# Side-chain substitutions in a minibinder against a mitochondrial inner membrane protease subunit

The starting design is an 82-residue, four-helix minibinder that lies across the β-strands of its target, a mitochondrial inner membrane protease subunit from Pancrustacea. All structures and binding effects described here are computed, and none has been measured.

Target sequence: MNRITNVRIYARKCVGPSMEPTIYSDNIVFAEHLSAQFQKIKRGDIIITQSPFNPKHNICKRVIAIPGDKVRKGFFSQIVPKGHVWLEGDNKYNSFDSWNYGPVPQGLIRGRVVCRIWPLSQIKLLTNSTKSNV

Starting design: DDEDEVSFFGFLFNNDDLSPEELKNLIKLLRELIKFLEGKELSSKQEKYYKKMKKEMKKVDKSGNKKEVKKAAKLLRKIIQD

Computed backbone of the complex, before any changes:
């Protein structure tokens, strides 16, 4: 597929609890792929990425850290390497994310979530969201 | 992938049972997507539909009419599709 410069928006159904309460299982979101294509992913963005653990699956997570940022948990710390991002689910108690598989290459990122579109009672713009507790 | 888009738009276009709250939420979504698309690089075809969508949303702003809302959503679908 040729690389394109105009905006492309697509829909994805989200599965699993890891982004609750921001995105529930079976919510549908709109995502755009230009931010991933041009490596303009920022802290706080919600992204859709190829799973580094299961490459036939796409996952939805929040970017918590970008290259040069340090992440810490207890005695463990790591600086996010160039070309990578650190991903976490908003549901801190039920998320399989970078604490399990490490930083994720930006080349796996498929798109940035713009809004939740389904069910219609739950439509919400998500581009200004950060962590769930902000 | 494309199945989720077909399901979403199919529901909207084939369903006259949208509640007032659902319609209000859809109007809000359409407004936010117009705002998101402002300043983005669009193809000639996308630009044509985007201009029509903005015009249609002005009609929605005056009336809140289901017909005009669905027309705006149809134009959004054309911007998304190749």
């Amino acid at each position: 597929m040729n690389r394109i410069t105009n905006v492309r928006i697509y829909a994805r159904k989200c599965v699993g609890p890891s982004m609750e309460p921001t995105i529930y299982s079976d919510n549908i979101v709109f995502a755009e792929h230009l931010s991933a294509q041009f490596q303009k992913i920022k802290r706080g963005d919600i992204i859709i990425t190829q799973s580094p653990f299961n490459p036939k699956h796409n996952i939805c997570k929040r970017v918590i850290a970008i290259p040069g940022d340090k992440v810490r948990k207890g005695f463990f710390s790591q600086i996010v390497p160039k070309g990578h991002v650190w991903l976490e689910g908003d549901n801190k108690y039920n998320s399989f994310d970078s604490w399990n598989y490490g930083p994720v290459p930006q080349g796996l990122i498929r798109g940035r979530v713009v809004c939740r579109i389904w069910p219609l009672s739950q439509i919400k713009l998500l581009t200004n969201s950060t962590k769930s507790n902000v | 992938d494309d199945e989720d888009e077909v399901s979403f738009f199919g529901f909207l276009f084939n369903n006259d049972d949208l509640s007032p709250e659902e319609l209000k939420n859809l109007i809000k979504l359409l407004r936010e997507l117009i705002k998101f698309l402002e300043g983005k690089e669009l193809s000639s075809k996308q630009e044509k539909y985007y201009k029509k969508m903005k015009k249609e949303m002005k009609k929605v702003d005056k009336s809140g009419n289901k017909k005009e809302v669905k027309k705006a959503a149809k134009l959004l679908r054309k911007i998304i599709q190749d």

Binder residues F8, F9, L29, L33, F36 and I80 cover a hydrophobic surface that includes target I9, F30, V114 and I117. At one edge, binder F11 and E22 meet target L120; at another, binder E41 and Q46 hydrogen-bond to the backbone of target V7. Each candidate is made from, and compared with, the best design so far, called the template.

1. The substitutions F8->W and E21->K sharply reduce predicted binding. Binder F8 rests against target F30, I117 and L120, whereas E21 has no lasting contact. The candidate cannot be placed reliably on the target, so the effects of the larger ring and the reversed charge remain unresolved.

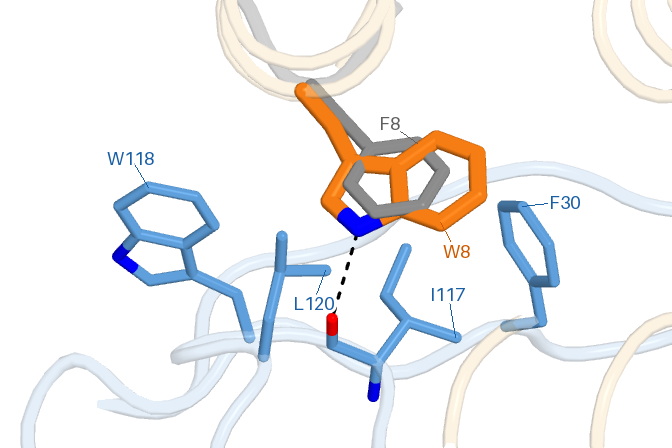
F8->W beside target F30, I117, W118 and L120, with the old side chain in gray, the new one in orange and target residues in blue. Each close-up shows one of several predicted models, with close polar atoms joined by dashes; some don't hold up in repeat predictions, and the text doesn't count them.

2. With E21->K and R31->S, predicted affinity decreases. Neither position on binder helix 2 engages the target steadily before or after, so the contacts do not explain the loss.

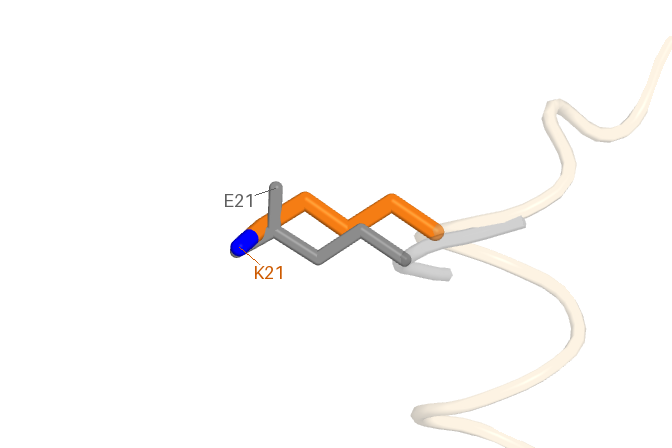
E21->K, with no target residue near enough to be drawn.

3. Combining F8->W with F11->K is expected to give a much weaker binder. The two phenylalanines together cover target F30, I117, W118 and L120. Both change at once and no dependable binding mode emerges, so neither substitution can be singled out.

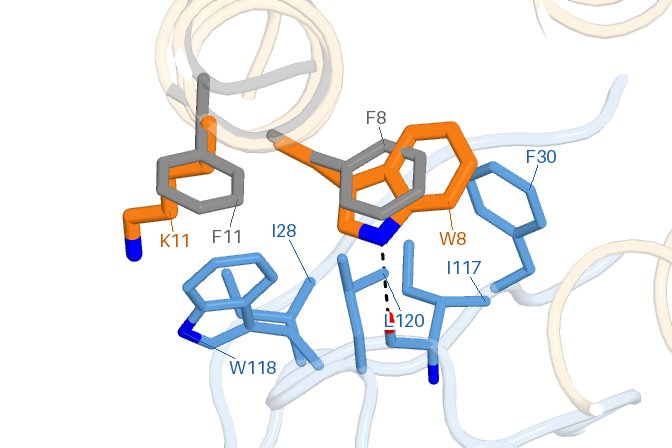
F8->W and F11->K with target I28, F30, I117, W118 and L120.

4. D1->P, D4->P and F8->M are predicted to destabilize the complex severely. In the template, binder D1 forms a salt bridge with target R12, and D4 hydrogen-bonds to the backbone of target K13. The new contacts are uncertain, but proline lacks the carboxylate and may distort helix 1, while methionine removes an aromatic ring.

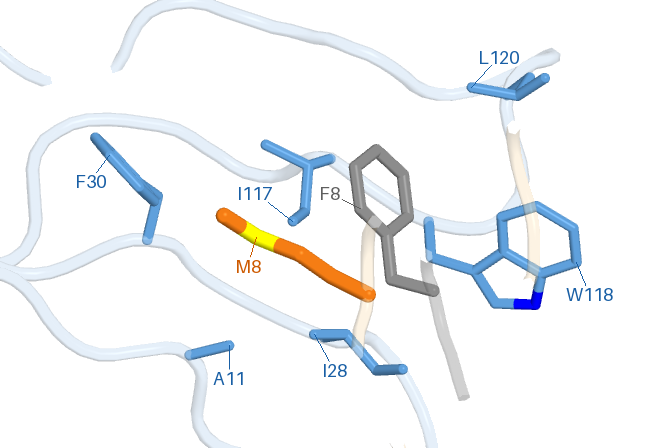
F8->M among target A11, I28, F30, I117, W118 and L120.

5. Predicted affinity decreases steeply with L42->F and I80->L. Binder L42 only grazes target N6 and V7, while I80 lies against target I9 and F30. Both substitutions preserve hydrophobicity, so shape may be at fault, although there is no trustworthy model of this complex to check.

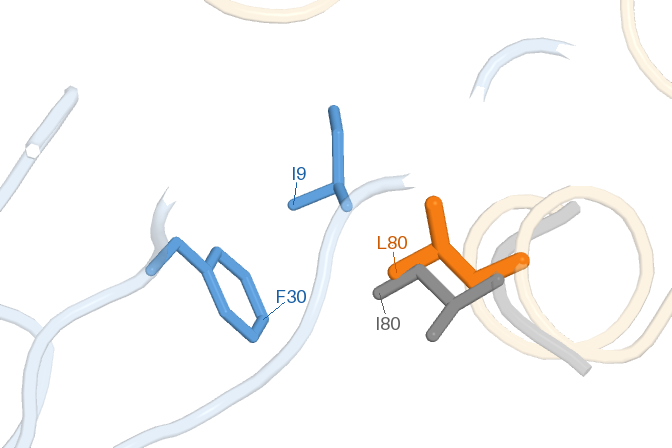
I80->L beside target I9 and F30.

6. With S19->T and D82->N, predicted binding is improved, and this candidate becomes the template. Binder position 19 stays out of steady contact, while position 82 trades a salt bridge with target R8 for a marginal contact with target N6. The bridge appears dispensable, but the contacts leave the gain unexplained.

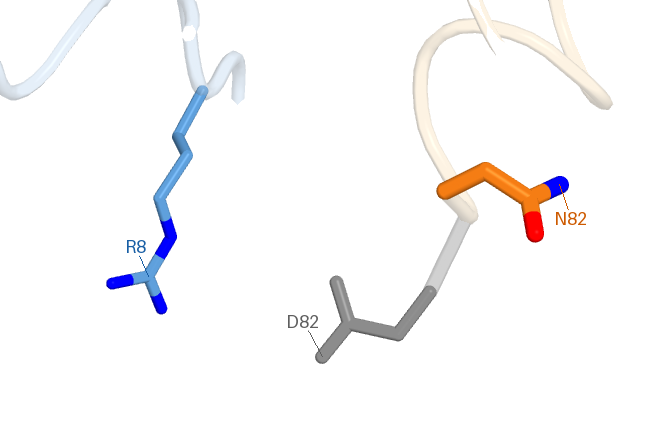
D82->N near target R8.

7. F11->K and E41->P are expected to enhance affinity, and both are carried forward. Binder K11 keeps the contact with target W118 but gives up L120. Binder P41 loses a hydrogen bond to target T5, retains the backbone pairing with V7 and newly reaches L34. Elsewhere, binder L76 settles against target F30. Proline may stiffen the loop while adding nonpolar contact, though its contribution is not isolated.

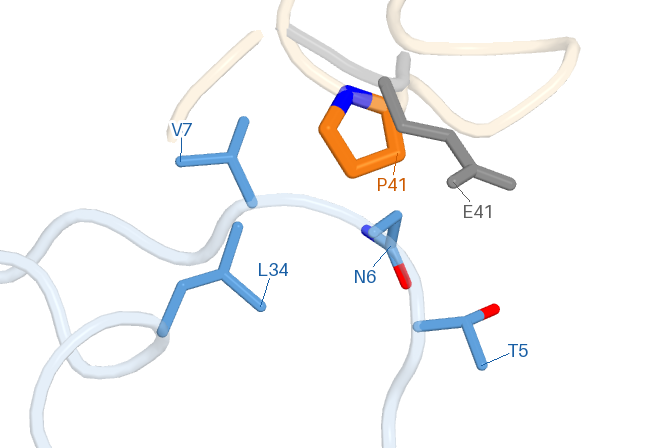
E41->P with target T5, N6, V7 and L34.

8. L18->V and I80->E leave predicted binding essentially unchanged, and the template stands. Binder V18 sits more firmly on target L120, and K11 gains target I28. However, binder E80 keeps target I9 without F30, and D4 loses its hold on target A11 and K13. These gains and losses may offset each other.

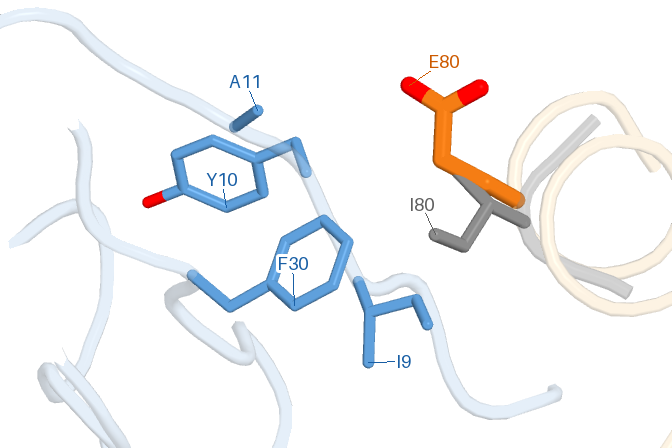
I80->E beside target I9, Y10, A11 and F30.

9. The candidate carrying E32->S and Q46->R is expected to be a weaker binder. The short serine no longer reaches target L125. Binder R46 preserves the hydrogen bonds to target N6 and V7 but brings a positive charge against target R8, and binder F9 loses target F30. Either repulsion or reduced packing could be responsible.

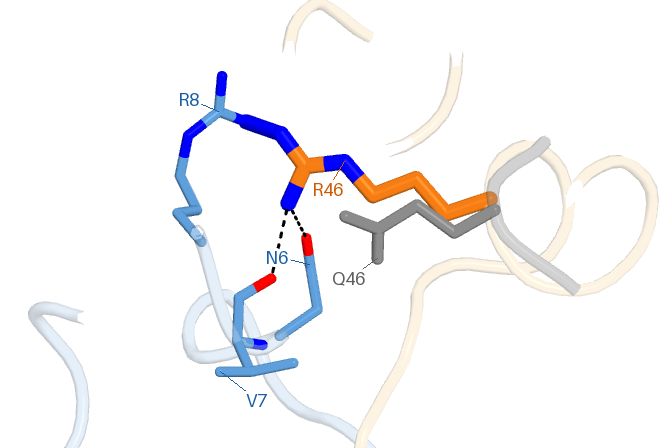
Q46->R with target N6, V7 and R8.

10. With E22->F and L26->W, predicted binding is greatly reduced. Binder F22 adds target W118 to its L120 contact, and position 26 shifts from brushing target I123 to resting on L120. Meanwhile, binder N25, L29 and E32 lose target I123, C115 and L125, respectively. The bulky rings plausibly displace helix 2, gaining local contact at the expense of the rest.

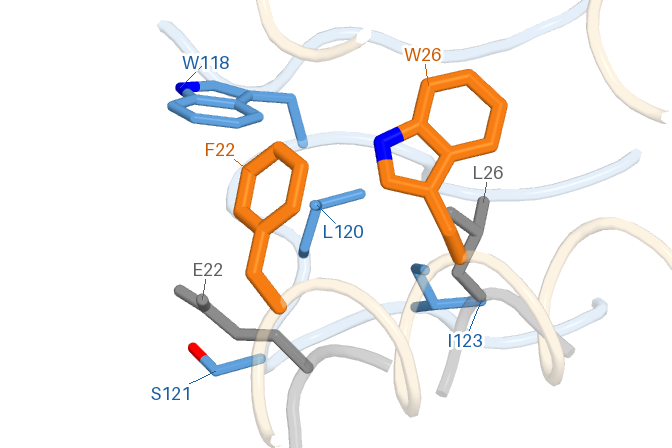
E22->F and L26->W near target W118, L120, S121 and I123.

11. Predicted affinity is about the same after D1->A and E32->V, and neither is retained. Binder position 1 loses a backbone hydrogen bond to target A11, while V32 maintains the contact with target L125. That contact apparently needs no charge, as is reasonable for a leucine partner.

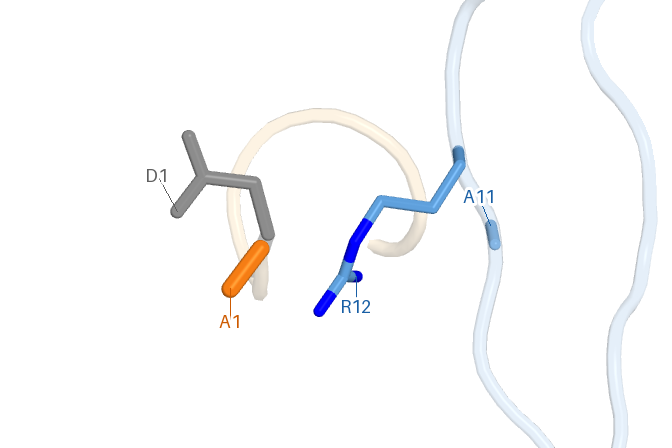
D1->A beside target A11 and R12.

12. E5->A and D16->E are predicted to stabilize the complex and enter the template. Binder position 5 skims target A11 in both forms, and position 16 has no persistent partner. The contacts offer no explanation, although alanine's preference for helices could help.

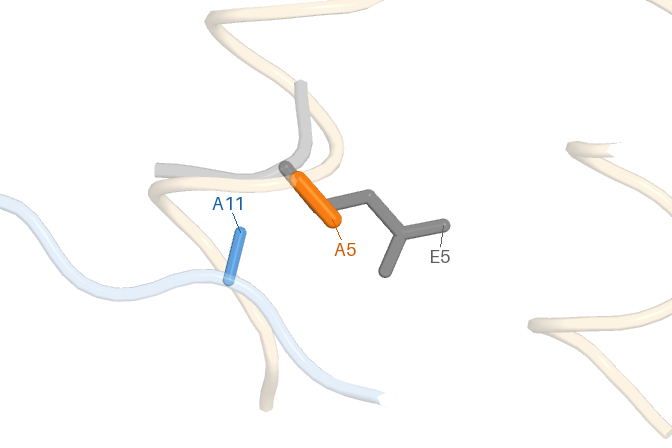
E5->A near target A11.

13. D4->L together with F8->W is expected to reduce affinity substantially. Binder W8 keeps the contacts with target F30, I117 and W118 and adds a hydrogen bond to the I117 backbone. Binder L4 gains target I28 but forfeits the hydrogen bond to K13, while binder F36 and L76 lose target I9 and F30, respectively. These losses seem to outweigh the new bond.

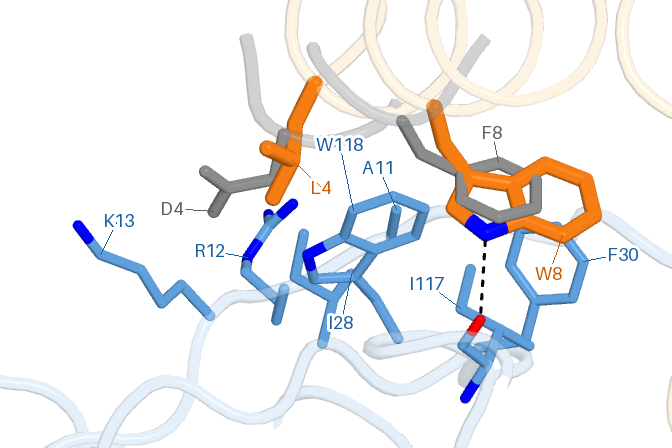
D4->L and F8->W with target A11, R12, K13, I28, F30, I117 and W118.

14. With F8->W, L18->M and E32->D, predicted affinity increases, and all three pass into the template. Binder W8 again bonds to the backbone of target I117, presumably through the indole NH that phenylalanine lacks, this time with D4 in place. Binder M18 and D32 tighten marginal contacts with target L120 and L125, although F9 loses target F30. Given the earlier tryptophan candidates, any benefit of W8 probably depends on the accompanying residues.

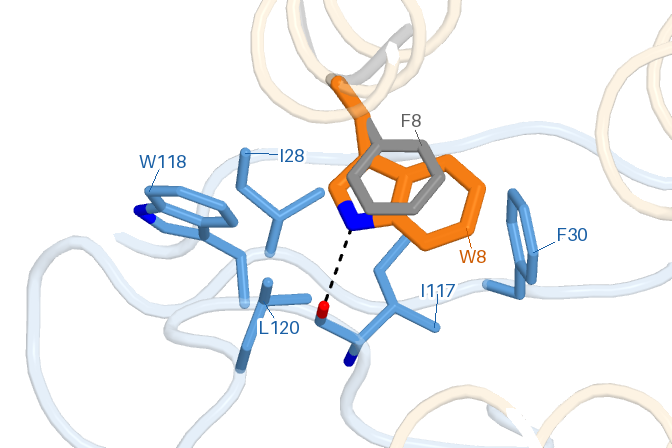
F8->W among target I28, F30, I117, W118 and L120.

15. M18->L and E56->Q cause a large decrease in predicted affinity. Binder M18 lies against target L120, E56 has no steady contact, and the candidate finds no reliable placement. Every candidate pairing W8 with L18 has fared poorly, suggesting that flexible methionine helps accommodate tryptophan, though an effect of Q56 cannot be excluded.

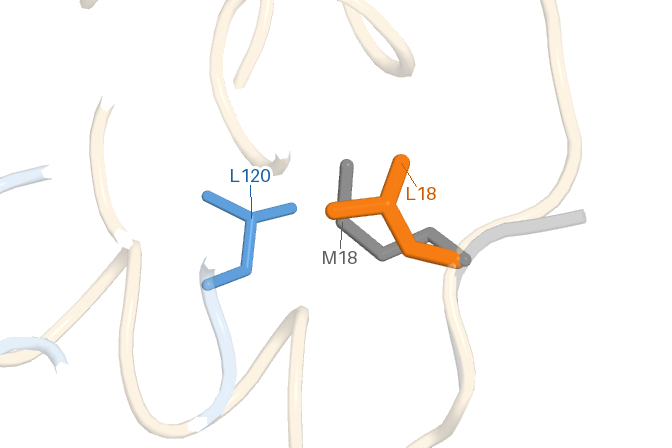
M18->L near target L120, with the candidate superimposed on the template's pose.

16. A5->I and L76->E are predicted to destabilize the complex strongly, so the template is kept. Binder A5 lightly contacts target A11, and L76 covers target F30. The new arrangement is uncertain: branched isoleucine may crowd or weaken helix 1, and glutamate may disrupt the nonpolar packing at position 76.

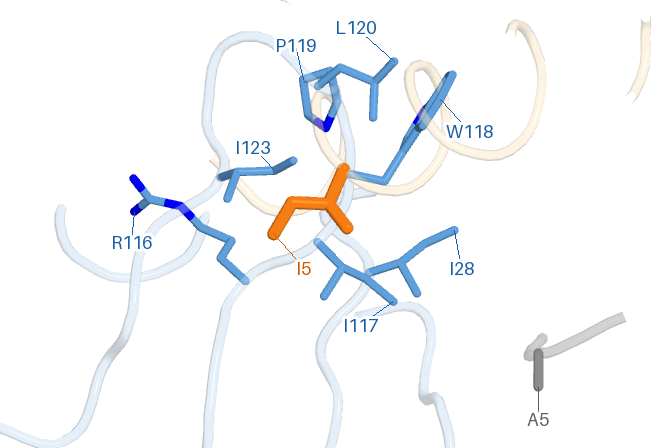
A5->I superimposed on the template's pose, with target I28, R116, I117, W118, P119, L120 and I123.

The best design overall is candidate 14, which is expected to be a much stronger binder than the starting design and has a confidently predicted interface. It carries E5->A, F8->W, F11->K, D16->E, L18->M, S19->T, E32->D, E41->P and D82->N.

Final design: DDEDAVSWFGKLFNNEDMTPEELKNLIKLLRDLIKFLEGKPLSSKQEKYYKKMKKEMKKVDKSGNKKEVKKAAKLLRKIIQN

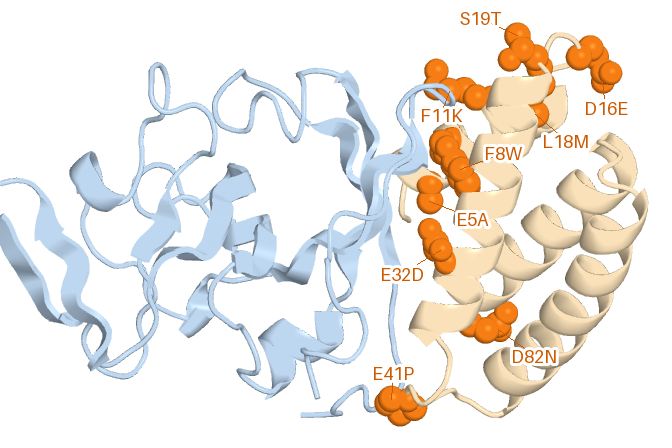
The final complex, with the target in pale blue, the binder in pale orange and side chains that differ from the start as orange spheres.

Against this target, the predictions favor a hydrophobic center held by hydrogen bonds at its edges. Binder W8, L29, L33, F36, L76 and I80 supply aromatic and aliphatic cover for target I9, F30, V114 and I117, with W8 favored only in the design that also has M18 against target L120 and D32 against L125. At the edges, the favored residues are aspartate at binder position 4 for the backbone of target K13, and proline at 41 and glutamine at 46 for the target segment from T5 to V7. Lysine suffices at binder position 11 beside target W118.

Because the substitutions come in groups, the cautions are inferences. The predictions disfavor replacing binder D4 with nonpolar residues, placing large rings at both 22 and 26, losing the contact with target L125, bringing positive charge next to target R8, and combining a bulkier residue at binder position 5 with a charged one at 76.